Target, the LytTR-type domain of the Staphylococcus aureus regulator MW2284: LVGYIDKEIHIINVSDVITFQVINKNVTAITSNQKFKLKLRLYELEKQLPQHFIRISKSEIVNKYYIEKLLLEPNGLIRMYLKDAHYTYSSRRYLKSIKERLSI

Starting Fv, with VH and VL each numbered sequentially: VH: EVQLVESGAEVKKPGSSVKVSCKASGDSFSNYAISWVRQAPGQGLEWMGGINLIYETTNYAQKFQGRVTITADESTSTAYMELSSLRSEDTAVYYCARLFRGGSTPSVSSNPMLVWGQGTTVTVSS VL: QSALTQPASVSGSLGQSVTISCTGSSSNIGYLGFVSWYQQHPGKAPNLMIYDNTRASGVSNRFSGSKSGNTASLTISGLQAEDEADYYCSSGTSNNERVFGGGTKLTVL

Modelled complex:
Amino acid sequence: LVGYIDKEIHIINVSDVITFQVINKNVTAITSNQKFKLKLRLYELEKQLPQHFIRISKSEIVNKYYIEKLLLEPNGLIRMYLKDAHYTYSSRRYLKSIKERLSI
Amino acid sequence: EVQLVESGAEVKKPGSSVKVSCKASGDSFSNYAISWVRQAPGQGLEWMGGINLIYETTNYAQKFQGRVTITADESTSTAYMELSSLRSEDTAVYYCARLFRGGSTPSVSSNPMLVWGQGTTVTVSS
Amino acid sequence: QSALTQPASVSGSLGQSVTISCTGSSSNIGYLGFVSWYQQHPGKAPNLMIYDNTRASGVSNRFSGSKSGNTASLTISGLQAEDEADYYCSSGTSNNERVFGGGTKLTVL
């Protein structure tokens, strides 16, 4: 997977990616050490990723192997605690798919 | 292992500015969110604002809007807080703190403050 | 502005339990409900103890947090002398700000 830091081109090992997010209109791969801009749209990336990457919102795909804890909020959102003190929320639109993909 | 080391104590005159630095040890600074909190002598904690380097955003408490500027330099792994038009009531210890990284939520206002700097004493006196 | 209310002081004897309350509103604790608790010894920086219902790394299981509606609580069981400190709750707000409680001084008798 090819990612960019400014003008530098980097080869990214997909297994090192904690989450993919849309940040300032750019699909961004986030690892424990760095963020990389990608030249793919999120839906294109979703089609290429291994099955353990789960789309959780319009703007985010999470690597399930980096999920440390889930909290079901009373408002129907899932709060996801990821490795390296990262956390995020699923959207309601993706809740059913997330439950199926995580067997919860 | 992340540590935050703040700049040294400062004595300032009313009307001047102060810029406190907060240097992070270790790598991954570009993934940080940093919050600034102050504590006047004998008083409680007061949030001033923060910067999220993942989203490249800043947020300021309304009380400090227009007087505070929060920035970061990723090449030196250092965050800065500048407070202008200093008054005697700005005498306080100024802390920086690293937050949990947030995904889809505002991180500087709601995330837990995981690692704290040692604090910088700023004294404003004539 | 929304503020979090804590008692100014609480006390307890060695080995007993104390509970520190933190009361807010629907615009802060009742909004997205994320509450964190910080311990501060004199002359030192605050230290994260609890976030949501999770203890921070290295924090004794004597510390626990809970929340009901607009009120969060920190409970410290088996009080030890080292627990004597100031304790602050914190929450985000619906206006994308952060608020702290006024702090509670815990005295161990």

All structures and outcomes were computed by a predictive model, and none was checked by experiment.

## Mutant 1

VH S28N and VL N53Q altered CDR-H1 and CDR-L2 of the starting design, which had no reliable pose and so no assignable contacts. The mutant ranked just as low. These conservative polar swaps left the pose unresolved, and the start remained the baseline.

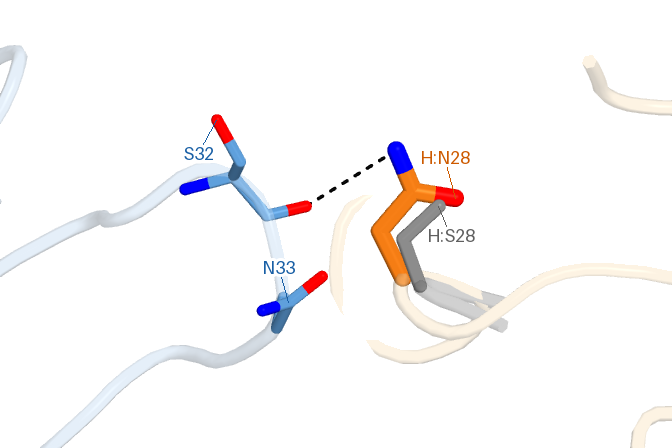
VH S28N near target Ser32 and Asn33, with the old side chain gray, the new one orange and target residues blue. Each close-up shows one of several predicted models, with close polar atoms joined by dashes; the text counts only contacts that most of the models share.

## Mutant 2

VH L53D and VL F34D put acidic side chains in place of hydrophobic ones with no known partners. Computed binding stayed equally poor, again without a dependable pose.

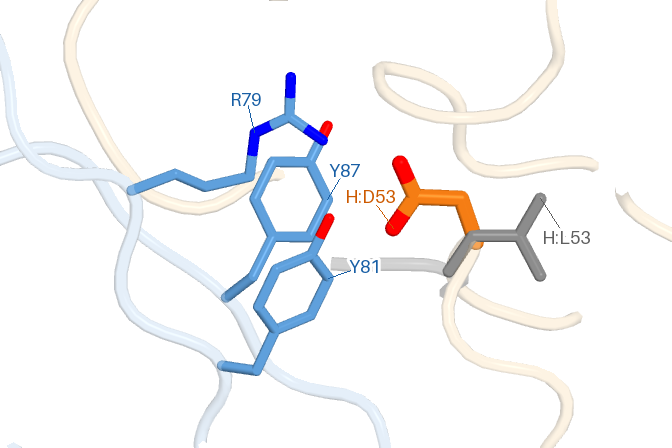
VH L53D with target Arg79, Tyr81 and Tyr87, the old binder overlaid on the new pose.

## Mutant 3

VH L53Q and G102M changed CDR-H2 and CDR-H3 residues whose contacts were undefined. The ranking did not move, and the Fv's placement remained uncertain.

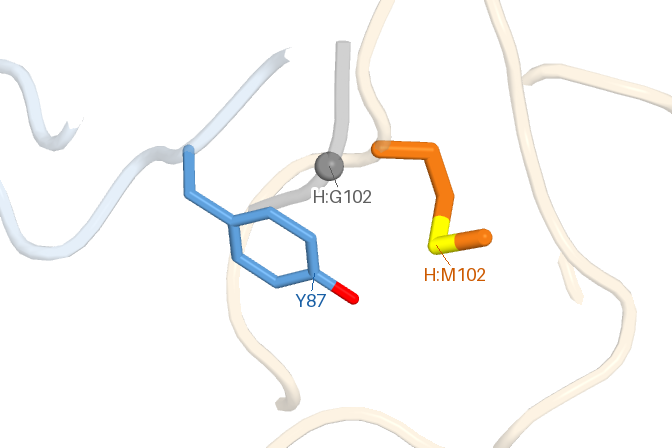
VH G102M beside target Tyr87.

## Mutant 4

VH N31L, VH R101Q and VL F34L replaced three residues without established contacts. Computed binding went up sharply, and this became the baseline.

In the now defined pose, VH Leu31 lay against target Asn33, Gln34 and Lys35, and VL Leu34 against target Arg79 and Tyr87. VH Gln101 touched target His86 and formed backbone-to-backbone hydrogen bonds with Ala85 and Tyr87. Strand-like pairing flanked by leucine packing probably anchored the Fv, though no mutation could be credited alone.

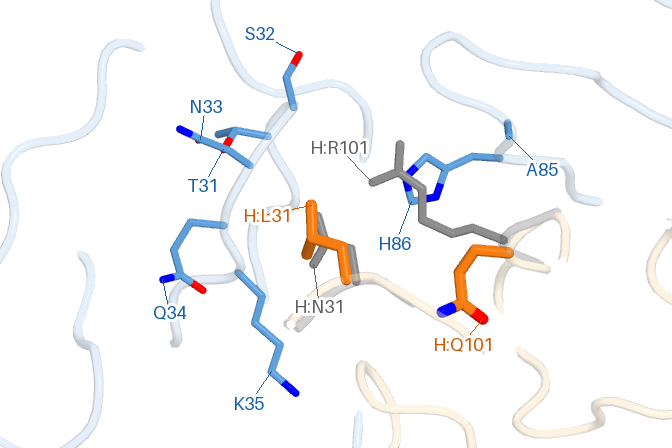
VH R101Q and N31L with target Thr31 to Lys35, Ala85 and His86.

## Mutant 5

The mutations were VH L53R, E56D, F100M and G103Y. Leu53 had held target Lys35 through its backbone, and Glu56 through a salt bridge. VH Phe100 had contacted target Tyr81, Ala85 and Tyr87, with VH Gly103 pairing with the last of these. The mutant ranked far lower than the baseline.

VH Asp56 only grazed target Lys35, probably being too short for the salt bridge. VH Tyr103 gained packing against target Thr19, Ile30, Leu82, His86 and Thr88, but its bulk may have shifted the Fv, since hydrogen bonds to target Gln21, Ser32 and Asp84 disappeared.

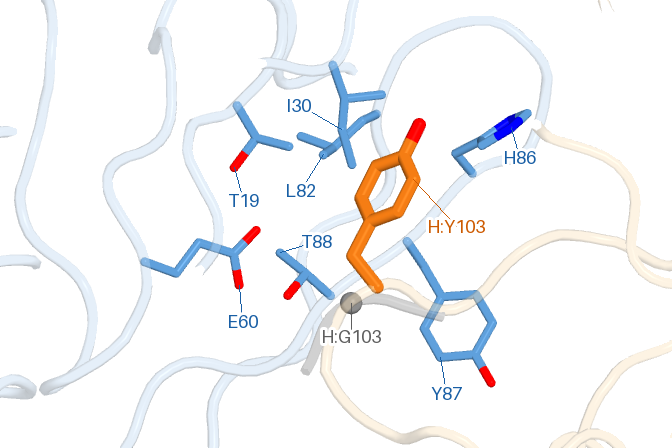
VH G103Y among target Thr19, Ile30, Leu82, His86, Tyr87 and Thr88.

## Mutant 6

VH F100L, G102N, G103L and T105S all lay in CDR-H3. Phe100 had rested on target Tyr81, Ala85 and Tyr87. VH Gly102 had brushed that Tyr87, Gly103 had paired with its backbone, and Thr105 had lacked a steady partner. The set was predicted to stabilize the complex and became the baseline.

VH Asn102 packed against target Tyr87 and Tyr89. VH Leu103 kept the pairing, touched target His86 and bonded through its backbone to target Gln21. VH Leu100 gave up target Tyr81, while VH Ser105 stayed free. Medium-sized side chains may have filled space the glycines had left empty.

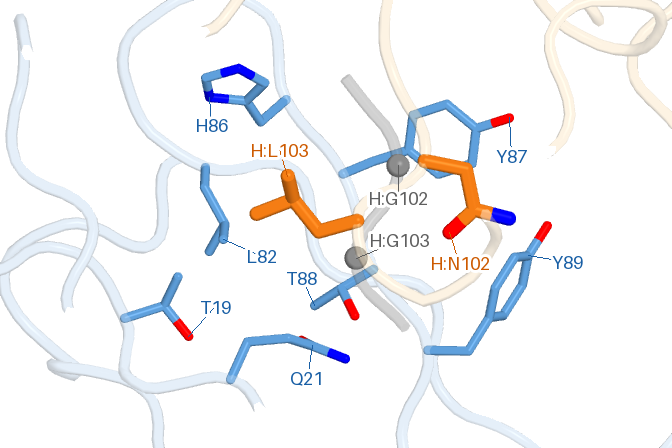
VH G103L and G102N with target Gln21 and His86 to Tyr89.

## Mutant 7

VH S28Q and S30W came with VL L34M. The serines had hydrogen-bonded to the target's Ser32 backbone and Gln34 respectively, and the leucine had touched target Tyr87. Computed binding went down.

VH Trp30 covered target Ser32 to Gln34 and VL Met34 added target Arg79 and Tyr81, but VH Gln28 made little contact and VH Asp27 lost target Asn33. Larger residues may have disturbed the polar fit of CDR-H1.

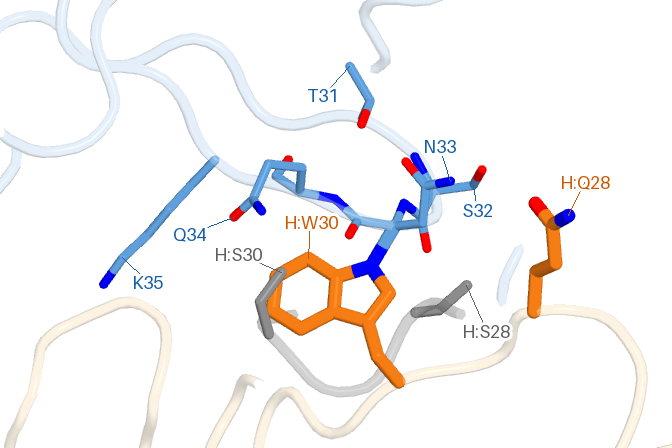
VH S30W and S28Q with target Thr31 to Lys35, the old binder superposed on the new pose.

## Mutant 8

VH L31D, I54L and L103H changed one residue in each VH loop. Leu31 had packed against target Ile30 and Asn33 to Lys35, Ile54 against target Ile23 and Ile30, and Leu103 against target His86. The mutant ranked much lower and had no reliable pose. Polar groups at two leucine packing sites were a plausible cause.

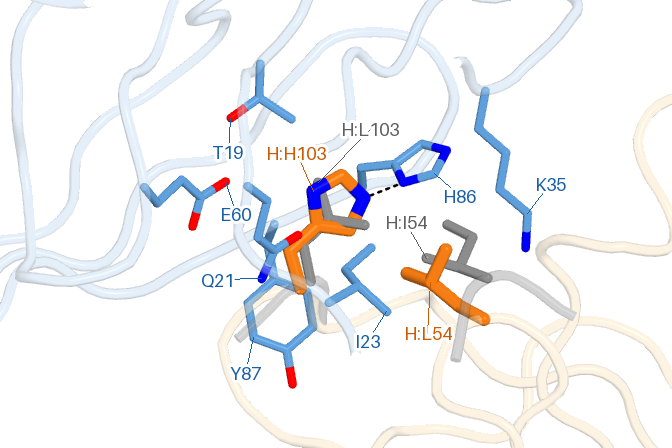
VH L103H and I54L near target Gln21, Ile23, Lys35, His86 and Tyr87.

## Mutant 9

VH L31N and N102P were combined with VL R98K. VH Leu31 had sat on the target segment around Gln34 and VH Asn102 on target Tyr87 and Tyr89, while VL Arg98 had made no lasting contact. Computed binding dropped steeply, and the pose became uncertain. The reversion at VH 31 may have removed an anchor, or proline may have distorted the paired CDR-H3 backbone.

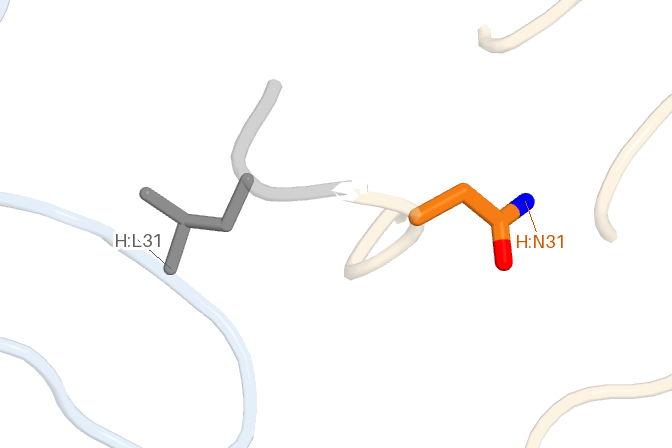
VH L31N, with the old binder laid over the new pose and no target residue close enough to draw.

## Mutant 10

This mutant carried VH L100M, N102S and N111D, plus VL T54E. All three VH residues had contacted target Tyr87, and VL Thr54 had hydrogen-bonded to target Lys69. It ranked about level with the baseline, which was kept.

The VH replacements still reached target Tyr87, and VL Glu54 formed a salt bridge with target Lys69. Any gain was perhaps offset by VH Ile54 losing target Ile23 and Ile30.

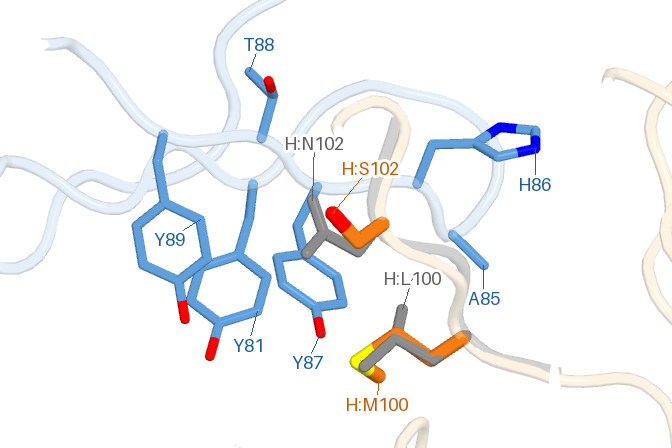
VH L100M and N102S with target Tyr81, Ala85, Tyr87 and Tyr89.

## Mutant 11

VH S28Q, Q101V, N102W and S104N were made together. Ser28 had bonded to target Ser32, Gln101 had paired with target Ala85 and Tyr87, and Asn102 had touched target Tyr87 and Tyr89. Ser104 had made only glancing contacts. The combination was predicted to destabilize the complex severely.

VH Val101 lost the backbone pairing and VH Trp102 lost target Tyr89. That likely outweighed new hydrogen bonds from VH Asn104 to target Glu60 and Tyr89.

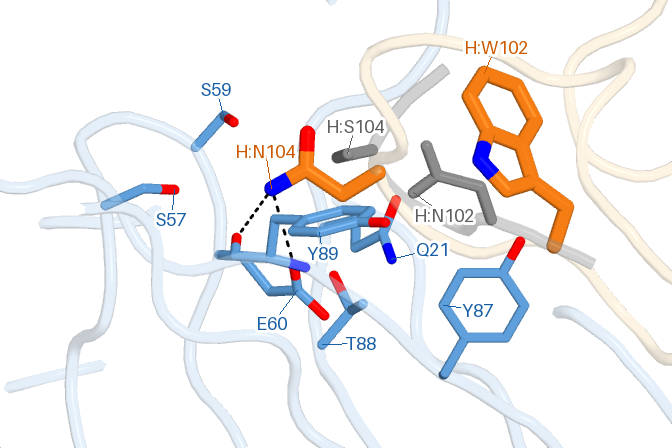
VH S104N and N102W near target Glu60 and Tyr87 to Tyr89.

## Mutant 12

VH L53W, I54L and Y55N were joined by VH R98Y. The three CDR-H2 residues had made backbone bonds to target Lys35 or Asn24. Ile54 had also packed against target Ile23 and Ile30, and Tyr55 against target Ile23. VH Arg98 had bonded to the target's Asp84 backbone. Computed binding fell a long way.

The CDR-H2 backbone bonds survived, but its packing vanished, and VH Tyr98 engaged target His86 instead of Asp84. The target's isoleucine patch may depend on side-chain shape as well as hydrophobicity.

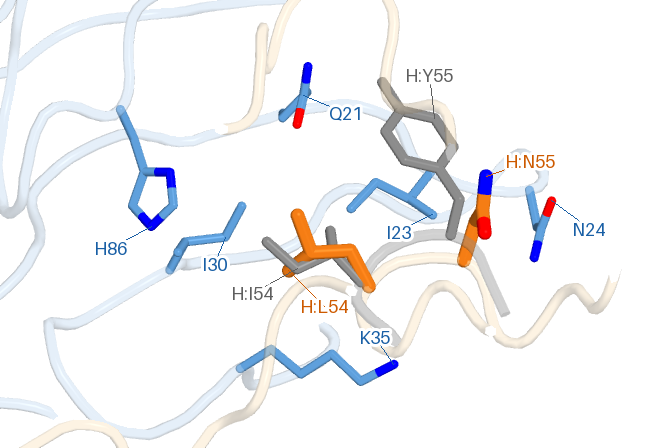
VH I54L and Y55N with target Ile23, Asn24, Ile30 and Lys35.

## Mutant 13

VL Y31R and R98Q replaced residues without persistent target contacts. The mutant ranked slightly higher and became the baseline.

Neither new residue engaged the target steadily. VH Leu114 gained target Ala85, and VH Ser28 traded its bond to target Ser32 for packing against Asn33. The contacts did not clearly explain the small gain.

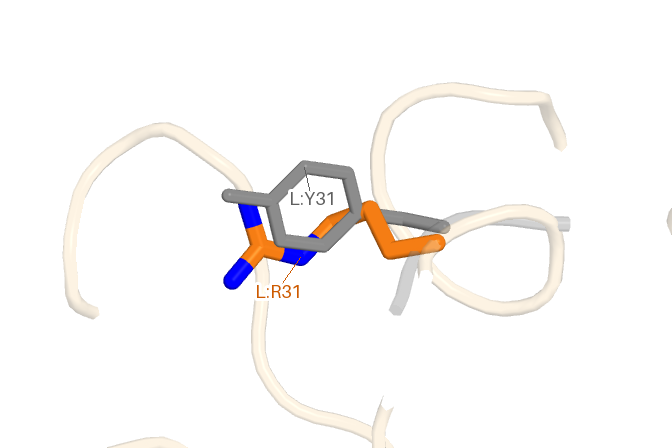
VL Y31R, with no target residue near enough to show.

## Mutant 14

VH S28H and L31Y accompanied VL L34F. VH Ser28 had touched target Asn33, VH Leu31 had lain among target Ile30, Asn33 to Lys35 and His86, and VL Leu34 had met target Tyr87. The result ranked far below the baseline.

VH Tyr31 added hydrogen bonds to target Thr31, Asn33 and Gln34, but VH Asp27, Ser30 and Ile54 lost their own hydrogen bonds. The larger rings may have displaced their neighbors.

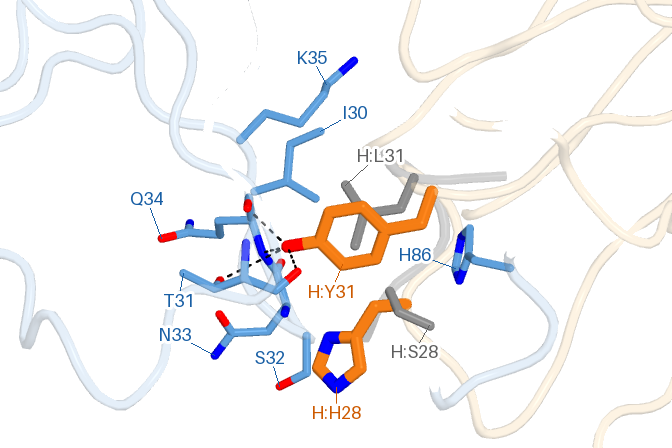
VH L31Y and S28H with target Ile30 to Lys35 and His86.

## Final design and target preferences

Mutant 13 was the best overall, ranking far higher than the start with a confidently predicted interface. It carried VH N31L, F100L, R101Q, G102N, G103L and T105S, and VL Y31R, F34L and R98Q.

Final sequence: VH: EVQLVESGAEVKKPGSSVKVSCKASGDSFSLYAISWVRQAPGQGLEWMGGINLIYETTNYAQKFQGRVTITADESTSTAYMELSSLRSEDTAVYYCARLLQNLSSPSVSSNPMLVWGQGTTVTVSS VL: QSALTQPASVSGSLGQSVTISCTGSSSNIGRLGLVSWYQQHPGKAPNLMIYDNTRASGVSNRFSGSKSGNTASLTISGLQAEDEADYYCSSGTSNNEQVFGGGTKLTVL

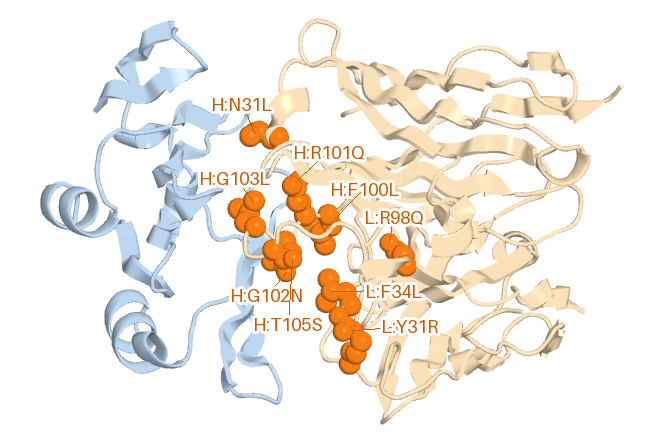
The final complex, with the target pale blue, the binder pale orange and side chains that differ from the start as orange spheres.

The predictions favored a CDR-H3 whose backbone paired with target Ala85 and Tyr87 through VH Gln101 and Leu103, with moderate side chains packing at VH 100 and 102. They also favored leucine at VH 31 and VL 34, small polar residues at VH 28 and 30, VH Ile54 and Tyr55 on the target's isoleucine patch, and VH Glu56 reaching target Lys35. VL Tyr51, Asp52 and Thr54 completed the modelled interface at target Tyr81, Arg79 and Lys69.

Although mutations were always tested in groups, the predictions argued against polar or aromatic residues at VH 31, rings at VH 103, extra bulk in CDR-H1, and added contacts that came at the expense of backbone pairing or CDR-H2 packing.